The target is an Amphi-Trp domain-containing protein from a SAR202 cluster bacterium.

Target sequence: MNTSDSNEKSKVDSEFQKYSLVGSPFKDQLKELDRLIEKTKSGTNIQIETDQENLIAIAPMKAMQGKLKCSISKSETNNWLLKLKIN

Starting sequence of the 91-residue minibinder: SKSAIPKFIKEMFQEVAVKSKDPKKKEVGQLVWDRLTDFLVENSDEKDDKVKLKRLLKTIREVIKELKEKFPDKSSEIVKILEDFVEKNSQ

Predicted complex (target, then binder):
Amino acid sequence: MNTSDSNEKSKVDSEFQKYSLVGSPFKDQLKELDRLIEKTKSGTNIQIETDQENLIAIAPMKAMQGKLKCSISKSETNNWLLKLKIN
Amino acid sequence: SKSAIPKFIKEMFQEVAVKSKDPKKKEVGQLVWDRLTDFLVENSDEKDDKVKLKRLLKTIREVIKELKEKFPDKSSEIVKILEDFVEKNSQ
Repeated sequence: MNTSDSNEKSKVDSEFQKYSLVGSPFKDQLKELDRLIEKTKSGTNIQIETDQENLIAIAPMKAMQGKLKCSISKSETNNWLLKLKIN
Repeated sequence: SKSAIPKFIKEMFQEVAVKSKDPKKKEVGQLVWDRLTDFLVENSDEKDDKVKLKRLLKTIREVIKELKEKFPDKSSEIVKILEDFVEKNSQ
């Protein structure tokens, strides 16, 4: 019965701390993105789900200004996933 | 939404991000980036697309003026892009 839970030993994508901004106003999402960029600079890999296409338009340059890598993909719920990590 | 605003915003931020690797264009791109980000902060909650577009056009005209004043020799390409958007959407 408990044999199916051995999958949790994988570390690859589990090293991203996950945040969701879905449903928040754009202004609040932008503030949180700035905070999470600073947290990424401290060594934590961060994944952010957002429903705001305008946030995804802004994020690559903000990440580059913070010397971070930024990748963008679609989530399972048809939102966007933004992954941040140190270069 | 199907308005011209989301497409313009996406394309302009992409243009700025691509061009920011060129030191000659970085200051011009940064000004445009800052002004469009401010526009989004102040206006993303506005649900009336006609009001939002009117405010965007005002912002763009101010950006055009500032670019011509601060970067007359470096800004002509992006000014043309902004002027074209204003012309198409002021009808």

The site was largely helical. The target offered nonpolar side chains at Phe26, Ala57, Ile58 and Met61, along with polar ones at Lys27, Glu53, Asn54, Lys62 and Gln65, and the binder met them mainly with its first two helices. Every structure and outcome here reflects a model's prediction of the interface, with nothing measured in a lab. Each candidate was compared with the parent sequence, meaning the best design up to that point.

## Candidate 1: position 74

Introduced into the binder, p.Lys74Glu left predicted affinity conserved. Neither lysine nor glutamate made lasting contact with the target from this loop, which probably explains why reversing the charge mattered so little. Elsewhere, binder Pro6 came to rest against target Glu53.

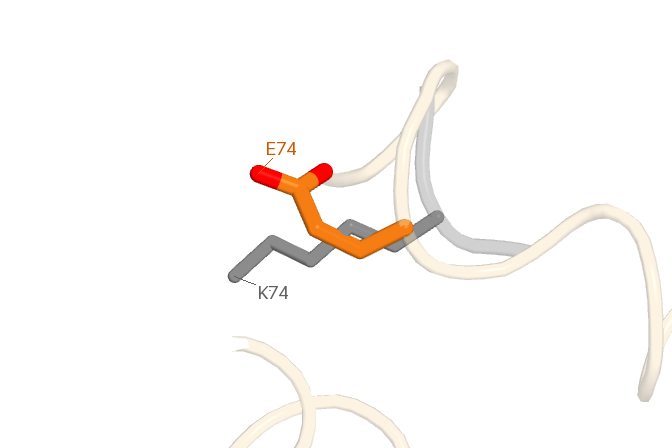
The p.Lys74Glu change, with no target residue near enough to draw; close-ups show old side chains in gray, new ones in orange and target residues in blue. Throughout, dashed lines are the polar contacts of just the one model drawn; a bond that most other predictions lack is treated as absent in the text.

## Candidate 2: position 6

The p.Pro6Leu variant matched the parent sequence in predicted affinity. In the first helix, leucine reached target Glu53, which proline had not reliably touched. Binder Lys10 and Ala17 picked up target Ala57 and Met64, but binder Leu40 lost target Phe26 and Asn54, so gains and losses may have cancelled.

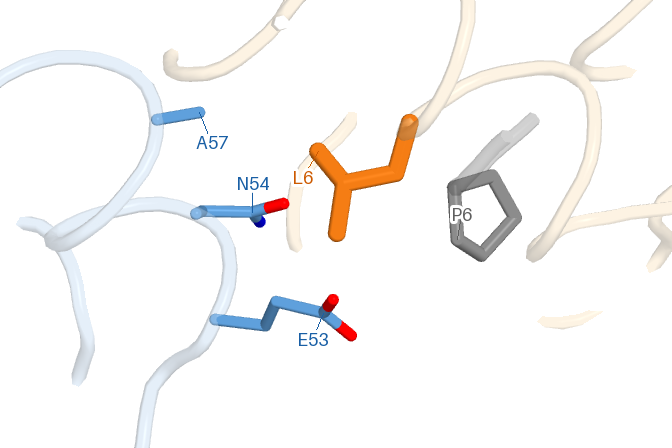
The p.Pro6Leu change beside target Glu53, Asn54 and Ala57.

## Candidate 3: position 45

With p.Asp45Glu installed, the design was modelled as an equivalent binder. The loop aspartate had only grazed target Pro25, and the longer glutamate kept the charge without finding a stable partner. Binder Val41 gained contact with target Phe26, to no evident benefit.

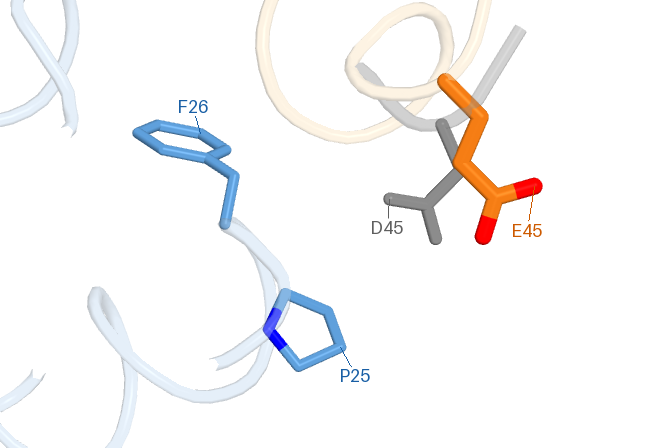
The p.Asp45Glu change near target Pro25 and Phe26.

## Candidate 4: positions 30 and 45

Together, p.Gln30Ser and p.Asp45Pro compromised predicted affinity, and the binder could not be placed reliably. Gln30, in the second helix, had hydrogen-bonded to target Gln65. Serine may have been too short for that bond, or proline may have strained the loop near target Pro25; the two effects could not be separated.

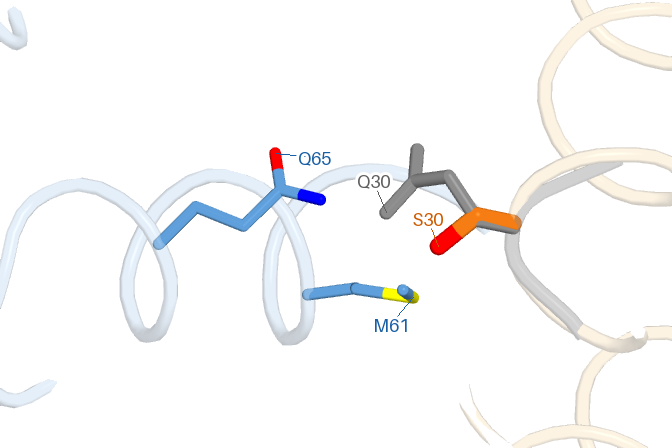
The p.Gln30Ser change, overlaid on the earlier pose, with target Met61 and Gln65.

## Candidate 5: position 10

For p.Lys10Tyr, computed affinity was level with the parent sequence. The first helix gave up a salt bridge to target Glu53, while the tyrosine lay against target Ile56 and Ala57. Nonpolar contact apparently made up for the lost charge pair.

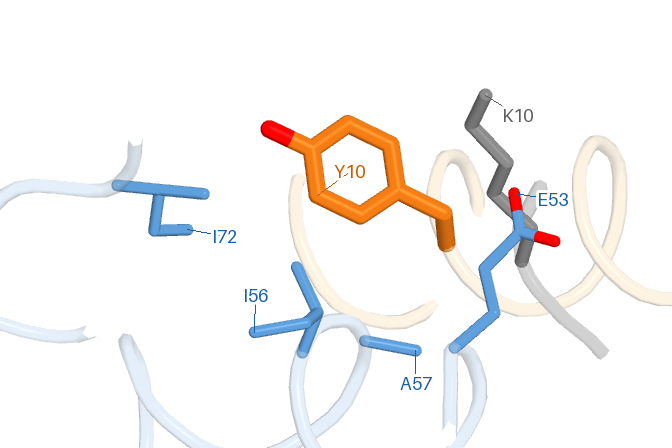
The p.Lys10Tyr change among target Glu53, Ile56, Ala57 and Ile72.

## Candidate 6: positions 13 and 20

Carrying p.Phe13Leu and p.Ser20Ala, the binder was predicted to perform about as well as before. Phe13 had leaned on target Ala57 and Ile58, which the smaller leucine only brushed. Target Met61 lost its contacts with binder positions 16 and 20. Farther up the first helix, Pro6 and Lys10 met target Glu53 and Ala57, perhaps compensating.

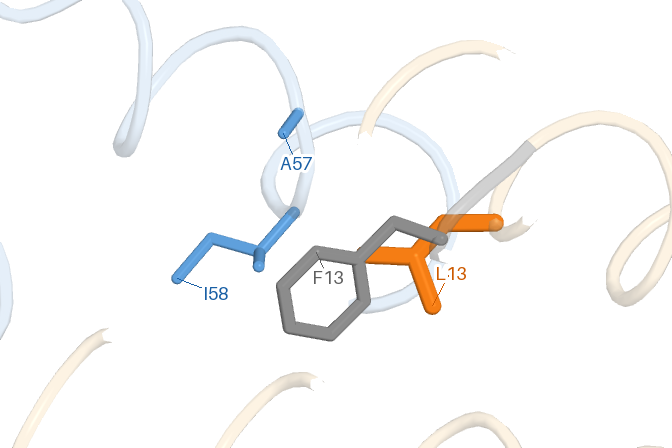
The p.Phe13Leu change facing target Ala57 and Ile58.

## Candidate 7: positions 33 and 40

Introducing p.Trp33Leu and p.Leu40Ser lowered predicted affinity and left the binding arrangement uncertain. Both sat in the second helix, where Trp33 had covered target Ile58, Met61 and Lys62, and Leu40 had met target Phe26 and Asn54. Both side chains shrank, so this pair alone could not show which mattered.

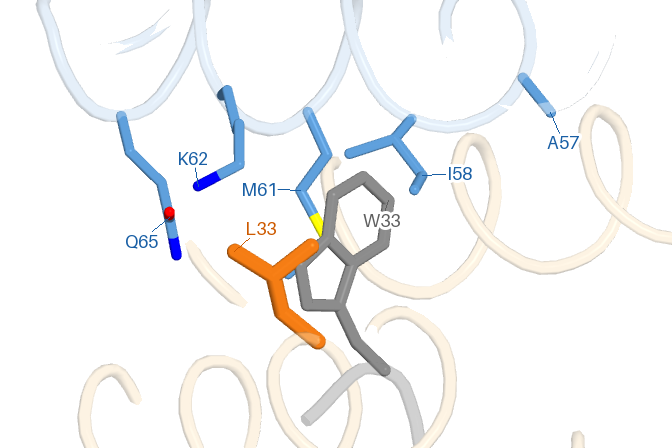
The p.Trp33Leu change with target Ala57, Ile58, Met61, Lys62 and Gln65.

## Candidate 8: position 9

The p.Ile9Pro variant had decreased predicted affinity, with no trustworthy placement on the target. Ile9 had made only glancing contact with target Asn54, too little to explain this. Proline lacks a backbone amide hydrogen and may have disturbed the first helix, or the isoleucine may have supported the binder's own fold.

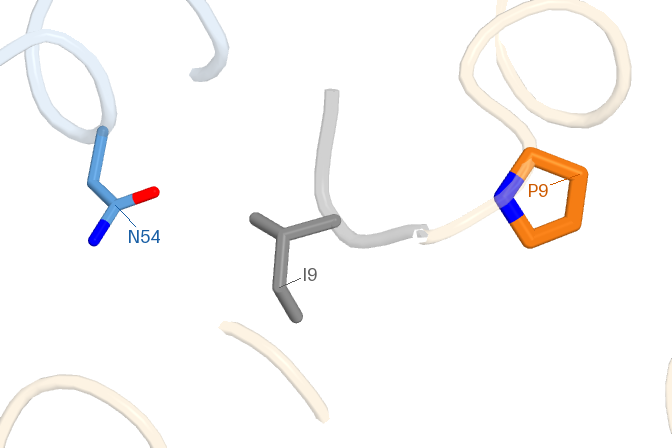
The p.Ile9Pro change, overlaid on the earlier pose, near target Asn54.

## Candidate 9: position 44

With p.Ser44Ile in place, the model predicted an inferior binder and could not settle on a pose. The loop serine had rested against target Phe26. A hydrophobic replacement might seem suited to that ring, but isoleucine branches close to the backbone and may have fitted the loop poorly.

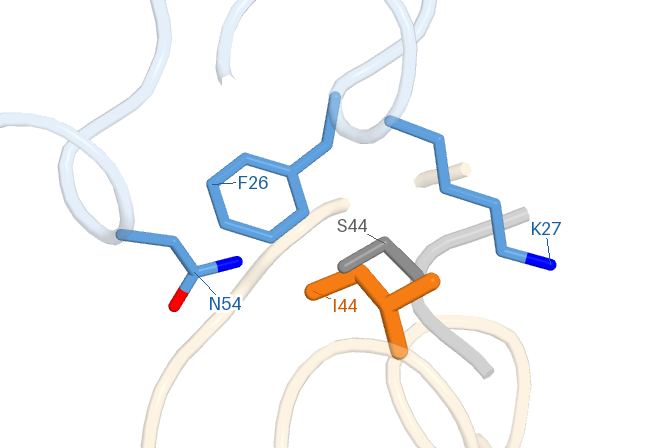
The p.Ser44Ile change near target Phe26, Lys27 and Asn54.

## Candidate 10: position 13

The p.Phe13His change preserved predicted affinity. The binder shifted, and the more polar ring sat against target Pro60 and Met61 instead of Ala57 and Ile58. Binder Val16 lost target Met61, while binder Pro6 and Lys10 gained target Glu53 and Ala57. The interface seemed able to rearrange around a different ring.

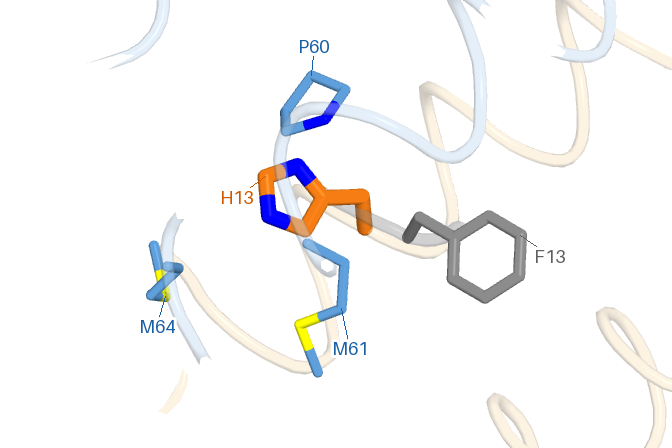
The p.Phe13His change, with the old binder overlaid on the new pose, beside target Pro60, Met61 and Met64.

## Candidate 11: positions 9 and 10

Combining p.Ile9Gln and p.Lys10Val reduced predicted affinity, and no dependable pose emerged. Valine could not form Lys10's salt bridge with target Glu53, although tyrosine had managed without it. Valine's short reach and weak helix preference may have hurt, as may losing the isoleucine near target Asn54.

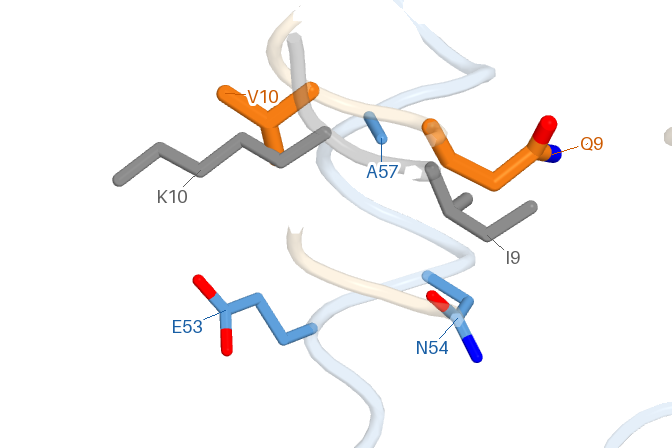
The p.Ile9Gln and p.Lys10Val changes, overlaid on the earlier pose, with target Glu53, Asn54 and Ala57.

## Candidate 12: positions 13 and 16

With p.Phe13His and p.Val16Lys, the design was expected to bind much like the parent sequence. Histidine again met target Pro60 and Met61, and lysine did not keep valine's contact with Met61. Binder Pro6 and Ile9 gained target Glu53 and Ala57. Histidine alone had fared similarly, suggesting that position 16 contributed little here.

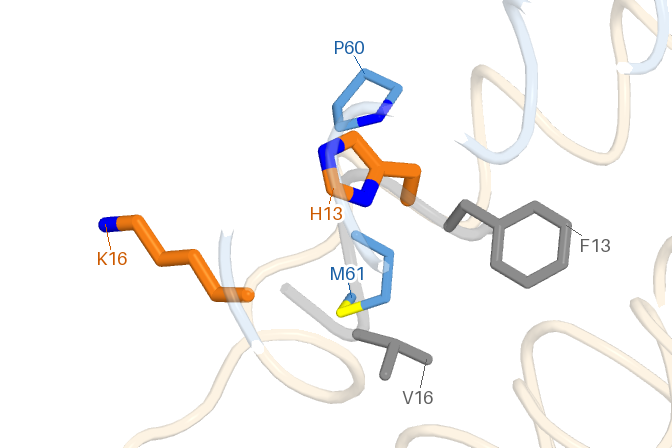
The p.Phe13His and p.Val16Lys changes, with the old binder overlaid on the new pose, beside target Pro60 and Met61.

## Candidate 13: position 33

Introduced alone, p.Trp33Leu greatly improved predicted affinity. Leucine kept tryptophan's contacts with target Met61 and Lys62, though not clearly with Ile58. Binder Pro6 gained target Glu53 and Asn54, and binder Ile9 gained target Ala57, while binder Phe13 and Ser44 lost target Ala57 and Phe26, respectively.

The compact leucine may have let the helices seat better than the bulky indole allowed. In hindsight, p.Leu40Ser was the likely liability in candidate 7. This design became the parent sequence.

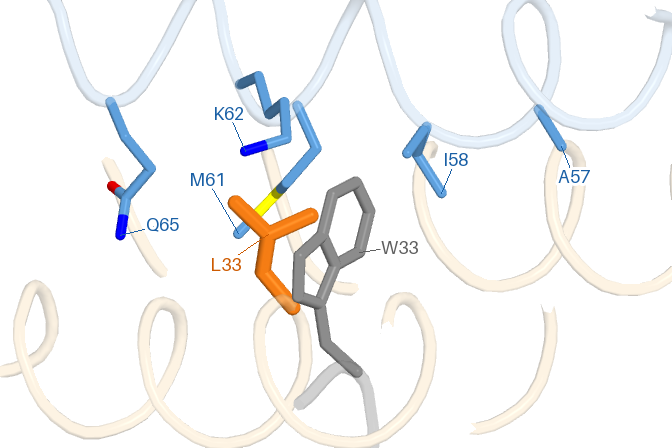
The p.Trp33Leu change facing target Ala57, Ile58, Met61, Lys62 and Gln65.

## Candidate 14: positions 2 and 44

Adding p.Lys2Leu and p.Ser44Glu increased predicted affinity over the new parent sequence. Lys2, in the N-terminal loop, had lacked a stable partner, whereas leucine nestled against target Glu53, Ile56 and Trp80. Binder Ser3 formed hydrogen bonds to target Glu53, binder Lys10 reached target Ile56, and binder Pro6 lost target Asn54.

At position 44, where serine had been skimming target Asn54, glutamate restored contact with target Phe26. Its flexible, polar side chain may have suited the loop better than isoleucine had. Neither change was tested alone, and both were carried forward.

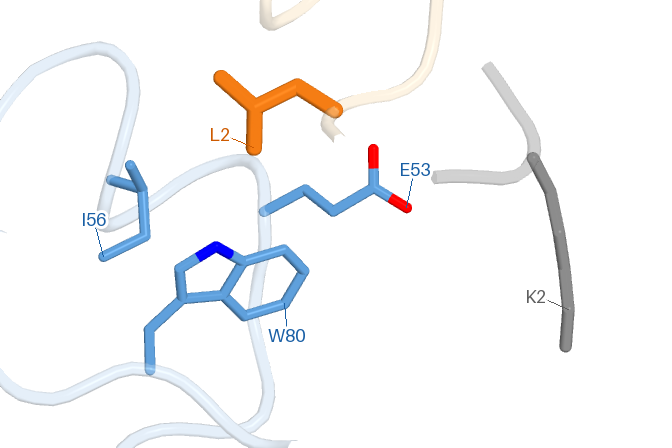
The p.Lys2Leu change, with the old binder overlaid on the new pose, beside target Glu53, Ile56 and Trp80.

## Candidate 15: positions 6 and 13

With p.Pro6Gln and p.Phe13Gln installed, the design was predicted to be a far weaker binder. Gln6 lost proline's contact with target Glu53. Gln13 traded phenylalanine's contacts with target Ile58 and Met61 for Pro60, Met61 and a hydrogen bond to the Ala57 backbone.

Binder Val16 and Ser20 gained contacts around target Met64 and Gln65, but binder Leu2 came away from target Glu53, Ile56 and Trp80. Losing that anchor plausibly outweighed the gains, though either change could have caused it.

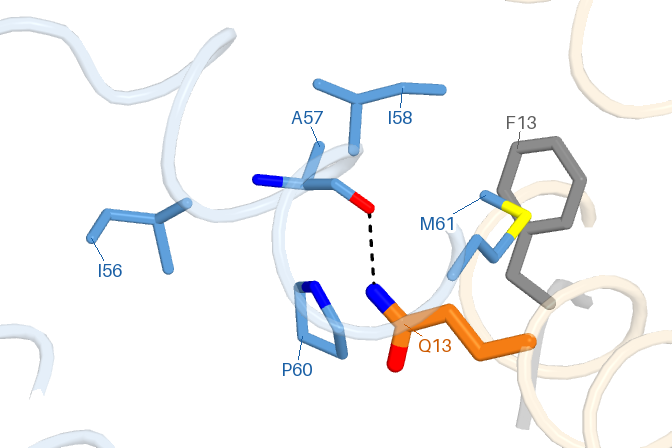
The p.Phe13Gln change among target Ile56, Ala57, Ile58, Pro60 and Met61.

## Candidate 16: position 26

Predicted affinity was conserved with p.Lys26Glu. In the second helix, lysine had lain against target Gln65 and hydrogen-bonded to its backbone. Glutamate exchanged those contacts for a salt bridge with target Lys67, apparently an even trade. The bond from the binder's own backbone to Gln65 remained.

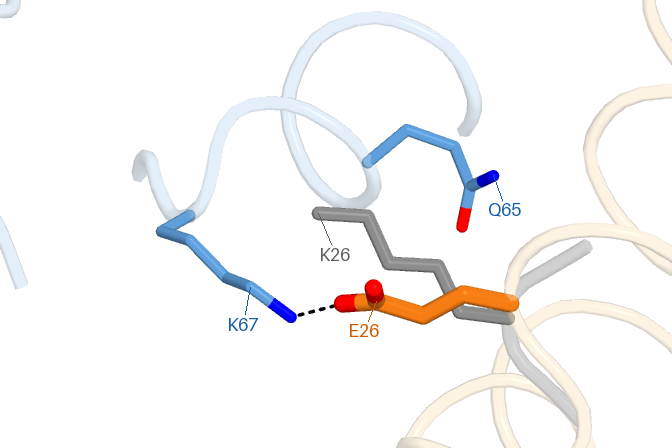
The p.Lys26Glu change with target Gln65 and Lys67.

## Candidate 17: position 26

The p.Lys26Arg variant also matched the parent sequence in computed affinity. Arginine kept lysine's hydrogen bonding with target Gln65 but brought its positive charge close to target Lys67. With either charge tolerated, the backbone bond shared by all three residues may have mattered more than the side chain.

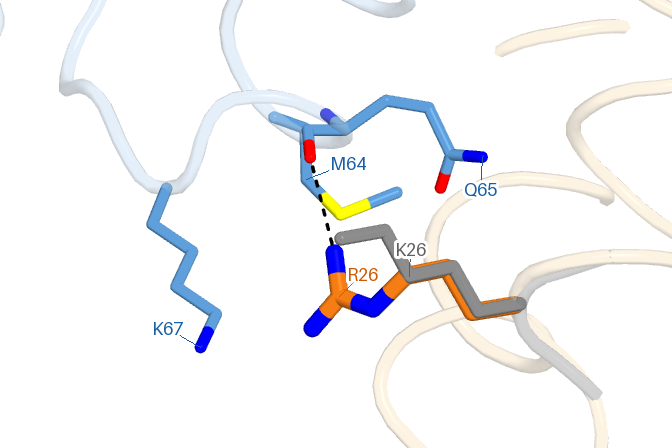
The p.Lys26Arg change near target Met64, Gln65 and Lys67.

## What the predictions favor

The best design was candidate 14, carrying p.Lys2Leu, p.Trp33Leu and p.Ser44Glu. It had a confidently modelled interface and was predicted to bind far better than the starting design.

Final sequence: SLSAIPKFIKEMFQEVAVKSKDPKKKEVGQLVLDRLTDFLVENEDEKDDKVKLKRLLKTIREVIKELKEKFPDKSSEIVKILEDFVEKNSQ

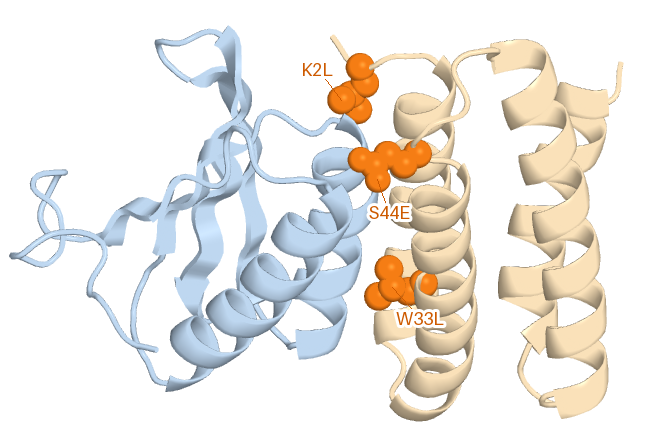
The final complex, with the target in pale blue, the binder in pale orange and side chains that differ from the start as orange spheres.

The predictions favored moderately sized hydrophobic side chains along the target's helical surface. The clearest case was leucine over tryptophan at binder position 33, which in the final model met target Ile58, Met61 and Lys62. Binder Leu2 covered target Ile56 and Trp80, Ile9 and Phe13 lined target Ala57, Ile58 and Met61, and Leu40, Val41 and Glu44 gathered around target Phe26. Hydrogen bonds secured the ends, from binder Ser3 to target Glu53 and from binder Lys26 and Gln30 to target Gln65.

Binder positions 26 and 74 tolerated either charge, and in the starting design position 10 accepted tyrosine and position 13 leucine or histidine. The predictions argued against proline at 9, isoleucine at 44 and probably serine at 40. They also disfavored three pairs whose members were never separated: Ser30 with Pro45, Gln9 with Val10 and, most strongly, Gln6 with Gln13.